Student: The target is peptidyl-prolyl cis-trans isomerase, with this sequence: MSKTKMPSVQGTKGSKPTLTFPGTEAPEGLHVQLLDAGTGPEVKAGDTISTHYLGQSWDGAVFDNSYDRGRPLSFRVGVGEVIRGWDDGLVGQRVGSRVLLSIPAELGYGDHGVPQAGIKGGATLVFVTEILGIA

The starting minibinder is: MKIVVLEIEEEDSKEEVREKLEEVVEEVRESEEEEIPLVVMLPDEDGEGGQLVAAGATSREEIERAIEFKRRKVEEYLEEQ

Predicted complex (target, then binder):
Amino acid sequence: MSKTKMPSVQGTKGSKPTLTFPGTEAPEGLHVQLLDAGTGPEVKAGDTISTHYLGQSWDGAVFDNSYDRGRPLSFRVGVGEVIRGWDDGLVGQRVGSRVLLSIPAELGYGDHGVPQAGIKGGATLVFVTEILGIA
Amino acid sequence: MKIVVLEIEEEDSKEEVREKLEEVVEEVRESEEEEIPLVVMLPDEDGEGGQLVAAGATSREEIERAIEFKRRKVEEYLEEQ
């Protein structure tokens, strides 16, 4: 329990969040924390879902977000269109949920990272993801 | 794990974007790696990132679906220009 510290999330559902990191090592493995429970249908592998999200590497900068673009990301979940940590963390969540994900490199961008985007090799990725709907 | 990155610049013409896309798609298809994510980075003029952070660890069977997803996102970007 207290051995694993997740970032705290500021901001209300529907708005771009900010993250405050605890200043310790990233937790090991995939961690999924429900910030706001949705009451909609459960997401299943193969569904096309619409999301708003913000992604930030542990102890790094925000590298992507959909809020500033003003348009959700739609994709087919559970089939490899997005990083494995998203597939694993979002299947089973309900529409309307806001979820905090801590994604280890092996489920994200691995040992090489994406330096062009400011994601170092081995980085743990943190996402706040809102599931807006199933197509 | 090898990651192939397509970096699209604001100055790129639509034709140049499509050429860059096909070059990286060919690199992905020709790879012998079991997992080869394709990341597409789109220009973002306003503050914190706007890059598409895409592609997970995929099997060779899933690679064509991942490519089609990235083509779709690139075309959406081009339509907004």

Tutor: All structures and mutation effects here are computed predictions, not measurements.

Student: Is the Pro37→Val/Gly50→Gln/Ala54→Gly design predicted to strengthen or weaken binding?

Tutor: Predicted to strengthen it, so it becomes the template, the design we build on. Val37 rests against target Tyr109, where proline made no lasting contact. Positions 50 and 54 only graze the target before and after. Binder Glu48 loses a salt bridge to target Lys16 but escapes the like charge of Asp68. No single mutation can take the credit.

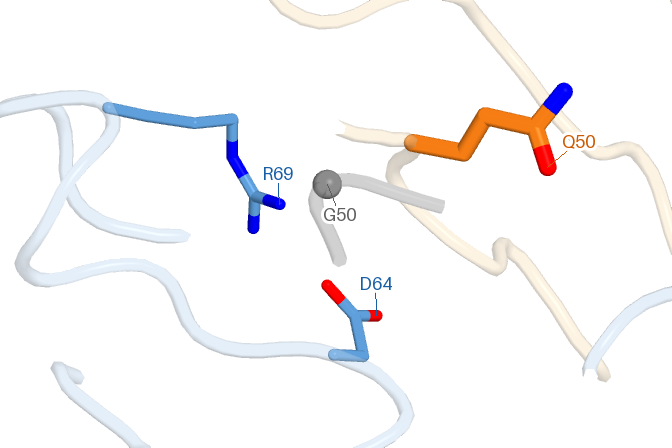
Gly50→Gln near target Asp64 and Arg69, with the old residue gray, the new one orange and the target's residues blue. Each close-up shows one of several predicted models, with close polar atoms joined by dashes; the description keeps to bonds found in a majority of the models.

Student: How does Ile3→Val/Gly56→Ser alter the interaction?

Tutor: The predicted interaction is enhanced, and both mutations carry forward. Position 3 shifts from target Tyr109 to His112. Position 56 moves its backbone hydrogen bond from target Val82 to Gly80 and now lies against Ile83, which may contribute.

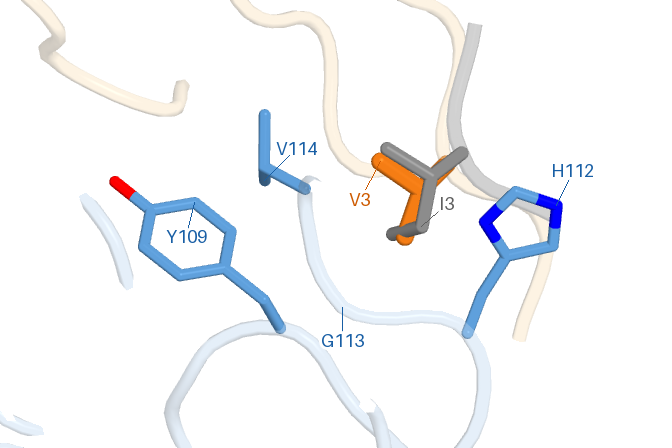
Ile3→Val with target Tyr109, His112, Gly113 and Val114.

Student: Compare Val37→Leu/Val39→Tyr with the template: which should bind more tightly?

Tutor: The template, by a wide predicted margin. Both valines touch target Tyr109, and Val39 also meets Val114. Larger side chains may overcrowd this patch, but the design cannot be placed reliably on the target, so its contacts are unknown.

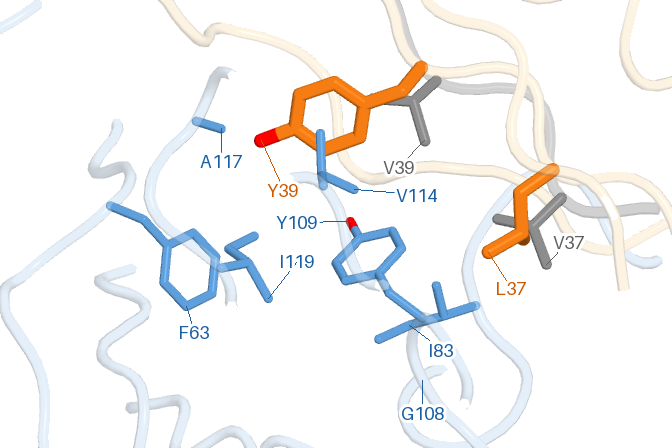
Val37→Leu/Val39→Tyr with target residues including Tyr109 and Val114.

Student: How would you characterise the impact of Met41→Phe/Gly54→Arg on the bound state?

Tutor: It is predicted to be greatly destabilised. Phe41 keeps methionine's contacts with target Gln116 and Ala117 and adds Val114. Arg54 retains the backbone hydrogen bond to target Ile83, and both touches and hydrogen-bonds to Tyr109. Added contacts don't explain a loss, though fitting a long, charged residue there may be costly.

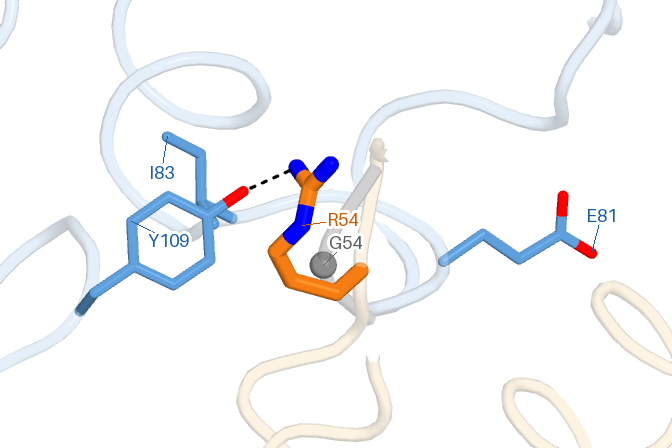
Gly54→Arg with target Glu81, Ile83 and Tyr109.

Student: Is Gly54→Phe/Ser56→Val bad news for binding?

Tutor: Yes, predicted binding suffers. Val56 keeps serine's contacts with target Gly80 and Ile83. Phe54 presses against target Val82, Ile83 and Tyr109 but loses glycine's backbone hydrogen bond to Ile83, making it the likelier cause.

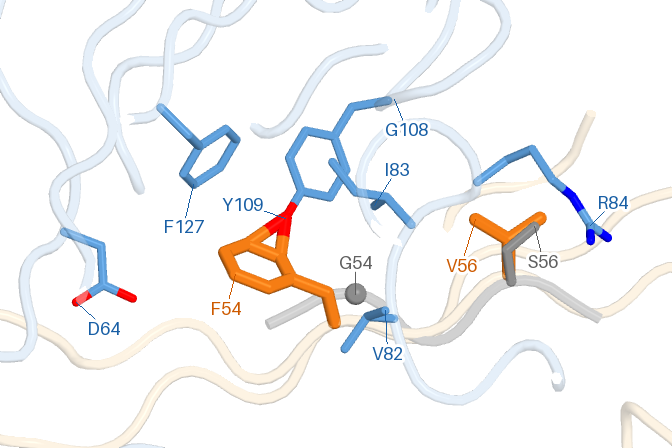
Gly54→Phe/Ser56→Val with target residues including Val82, Ile83 and Tyr109.

Student: Should Lys73→Leu strengthen or weaken binding?

Tutor: It is predicted to strengthen it greatly, giving a new template. The lysine brushes target Leu73 and Ser74, while the new leucine brushes only Leu73. Elsewhere, binder Gln50 gains a hydrogen bond to target Phe63's backbone, and binder Ser56 one to Arg84. A nonpolar neighbour may suit the target's leucine, but such light contact hardly explains the size of the gain.

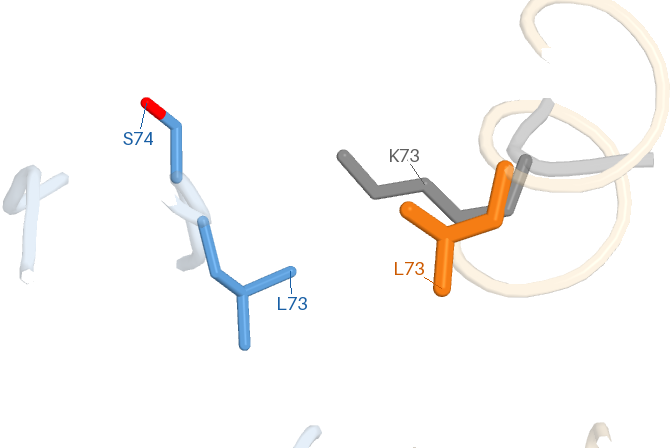
Binder Lys73→Leu beside target Leu73 and Ser74.

Student: What does Gln51→Arg do to the interaction?

Tutor: The modelled interaction is diminished. Either residue lies against target Arg69, but arginine brings a positive charge next to another, so repulsion is the likely reason.

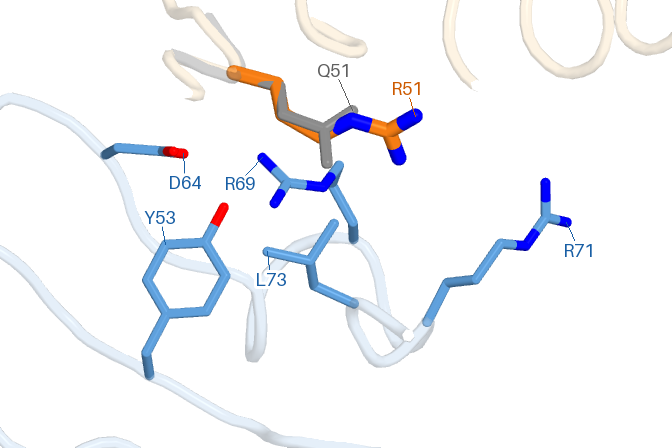
Gln51→Arg with target residues including Asp64, Arg69 and Arg71.

Student: Which is expected to bind more tightly, Glu7→Leu/Ala55→His or the template?

Tutor: The template is, by far. Leu7 gives up glutamate's contact with target Gln116. His55 keeps alanine's contact with target Glu81, hydrogen-bonds to its backbone and reaches Gly80, yet binder Ser56 and Glu62 lose their links to target Arg84. Either mutation could be responsible.

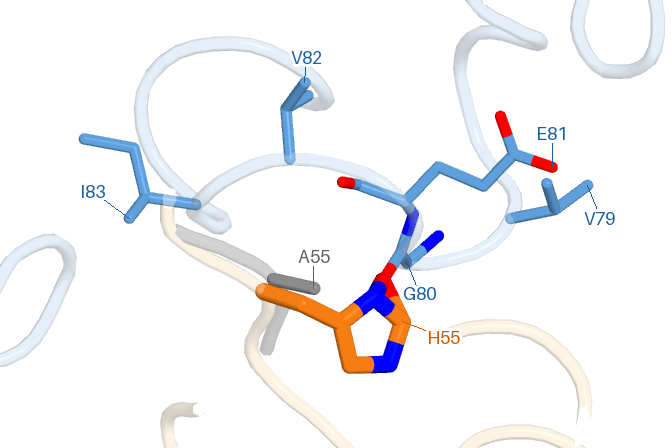
Ala55→His beside the target loop from Val79 to Ile83.

Student: How does Met41→Phe/Glu62→Arg affect the bound state?

Tutor: The predicted complex is strongly destabilised. Phe41 again adds contact with target Val114. Position 62 trades its salt bridge with target Arg84 for contact with Val79 and a hydrogen bond to its backbone. The charge reversal may hurt, but Phe41 also features in an earlier large loss, so the blame can't be assigned.

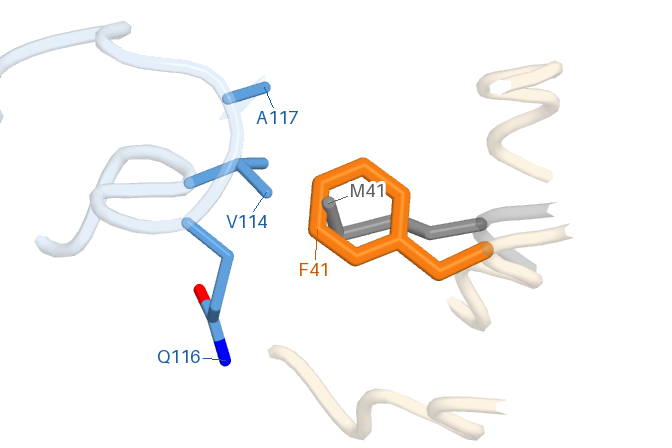
Met41→Phe with target Val114, Gln116 and Ala117.

Student: Frankly, is Gln50→Gly/Gln51→Gly bad for binding?

Tutor: Yes, computed binding drops. Gln50 hydrogen-bonds to target Phe63 and Arg69 and touches Ala117, while Gln51 leans on Arg69. The glycines only skim that surface, and probably make the strand floppier too.

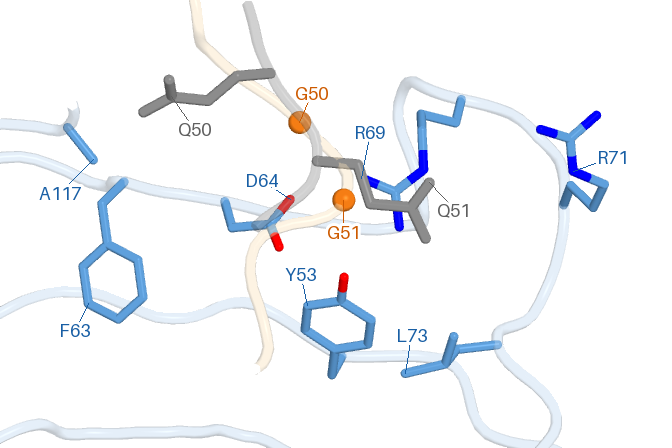
Gln50→Gly/Gln51→Gly with target residues including Phe63, Arg69 and Ala117.

Student: Is Lys70→Ile/Arg72→Met predicted to make binding stronger or weaker?

Tutor: Stronger is the prediction, and this becomes the template. Lys70 and Arg72 hydrogen-bond to the target backbone at Glu81 and Ser74 respectively, whereas neither replacement keeps a consistent contact. Binder Val3 and Val5 gain packing against target Tyr109 and Gln116, but other contacts disappear, so the reason is unclear.

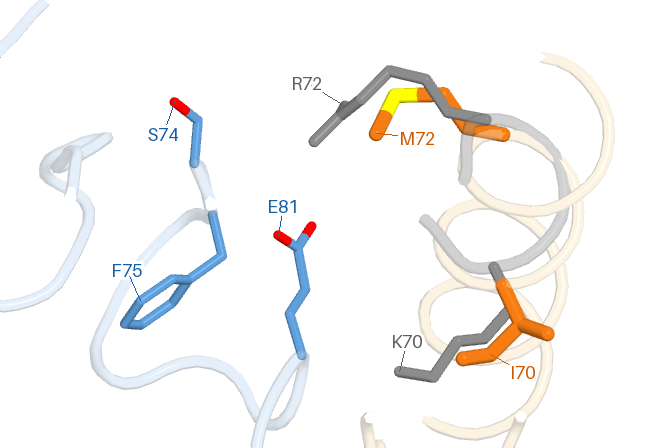
Lys70→Ile/Arg72→Met with target Ser74, Phe75 and Glu81.

Student: How does Gln50→Gly/Gln51→Ile/Gly54→His change the interaction?

Tutor: It is predicted to be sharply diminished. Ile51 still touches target Arg69, but Gly50 loses the hydrogen bonds to Phe63 and Arg69. His54 contacts target Val82, Ile83 and Tyr109 while forfeiting the backbone bond to Ile83. Lost hydrogen bonds along this strand plausibly outweigh the added packing.

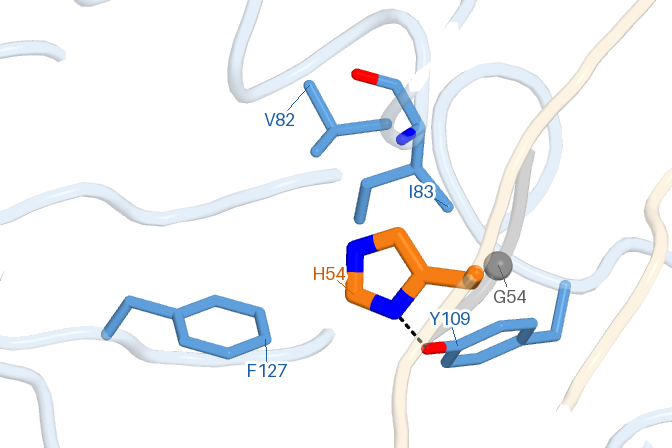
Gly54→His with target Val82, Ile83, Tyr109 and Phe127.

Student: Between Phe69→Leu and the template, which should hold the target more tightly?

Tutor: The template, with much tighter predicted binding. Binder Phe69 sits against target Phe75 and Glu81, and leucine reaches only Glu81. As this mutation stands alone, it suggests that the contact between the aromatic residues matters.

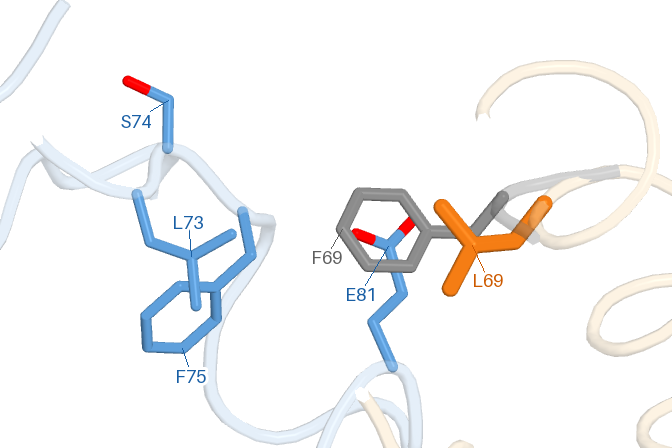
Phe69→Leu with target Leu73, Ser74, Phe75 and Glu81.

Student: What is the impact of Asp44→Glu/Gln51→Tyr on the bound state?

Tutor: The modelled complex is greatly destabilised. Glu44 preserves the salt bridge to target Arg69, but its longer side chain brings negative charge near target Asp64. Tyr51 keeps contact with Arg69 and adds target Leu73. Repulsion or the ring's bulk could be at fault.

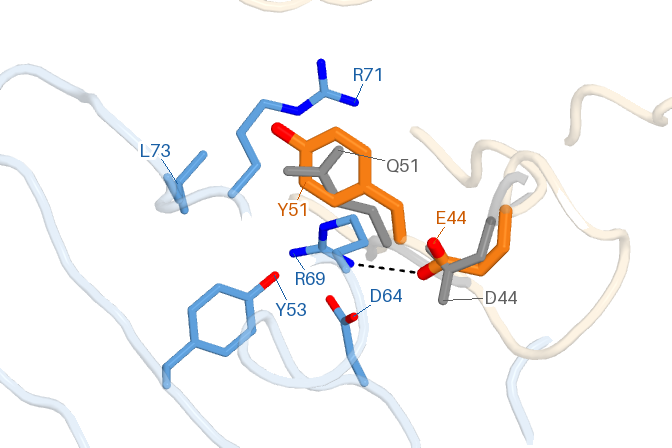
Asp44→Glu/Gln51→Tyr with target residues including Asp64, Arg69 and Leu73.

Student: Is Leu52→Phe bad news for binding?

Tutor: Yes, binding is expected to suffer. Phe52 retains leucine's backbone hydrogen bond to target Asp64 and its contacts with Tyr109 and Val114, and also reaches Phe63, Ala117 and Ile119. However, binder Val39 loses touch with target Val114, so the ring may crowd its neighbour out.

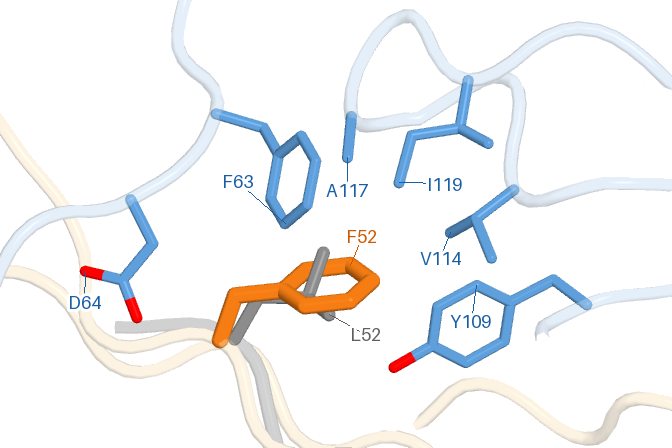
Leu52→Phe with target residues including Phe63, Tyr109 and Val114.

Student: Should Gln51→Tyr/Gly54→His/Ser56→Gly strengthen or weaken binding?

Tutor: It is predicted to weaken it greatly. Tyr51 still meets target Arg69, and Gly56 still hydrogen-bonds to target Gly80 and Val82. His54 again gains packing but loses the backbone bond to target Ile83, and binder Asp44 loses its salt bridge. Every design that replaces Gly54 fares worse, though always alongside other mutations.

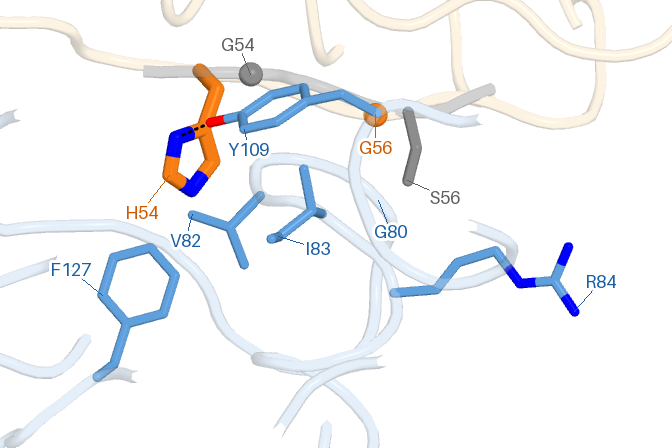
Gly54→His/Ser56→Gly with target residues including Gly80, Ile83 and Tyr109.

Student: Which design is best overall?

Tutor: The one carrying Ile3→Val/Pro37→Val/Gly50→Gln/Ala54→Gly/Gly56→Ser/Lys70→Ile/Arg72→Met/Lys73→Leu. It is predicted to bind far better than the start, with a confidently modelled interface. Its sequence is: MKVVVLEIEEEDSKEEVREKLEEVVEEVRESEEEEIVLVVMLPDEDGEGQQLVGASATSREEIERAIEFIRMLVEEYLEEQ

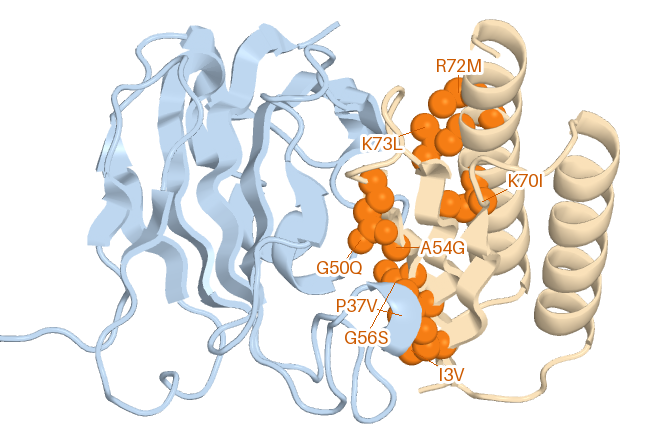
The final complex, with the target pale blue, the binder pale orange and side chains that differ from the start as orange spheres.

Student: So what does this target want from a binder?

Tutor: The predictions favour a strand, binder positions 50 to 56, that hydrogen-bonds along the target. It has neutral glutamines at 50 and 51 near target Arg69, leucine at 52 against Tyr109 and Val114, and small Gly54, Ala55 and Ser56 along the target's Gly80 to Ile83 loop.

Around that strand, they favour compact valines at 3, 37 and 39 by target Tyr109, methionine at 41 by Gln116 and Ala117, and aspartate at 44 to pair with Arg69. On the helix, they favour an aromatic ring at 69 against target Phe75, leucine at 73, and the nonpolar pair at 70 and 72.

They argue against positive charge at 51, a ring at 52 and losing the ring at 69. Less certainly, since these mutations come in combination, they disfavour stripping the glutamines to glycine or adding bulk at 37, 39, 41 and especially 54. Extra contacts often fail to help, particularly when a backbone hydrogen bond is lost in exchange.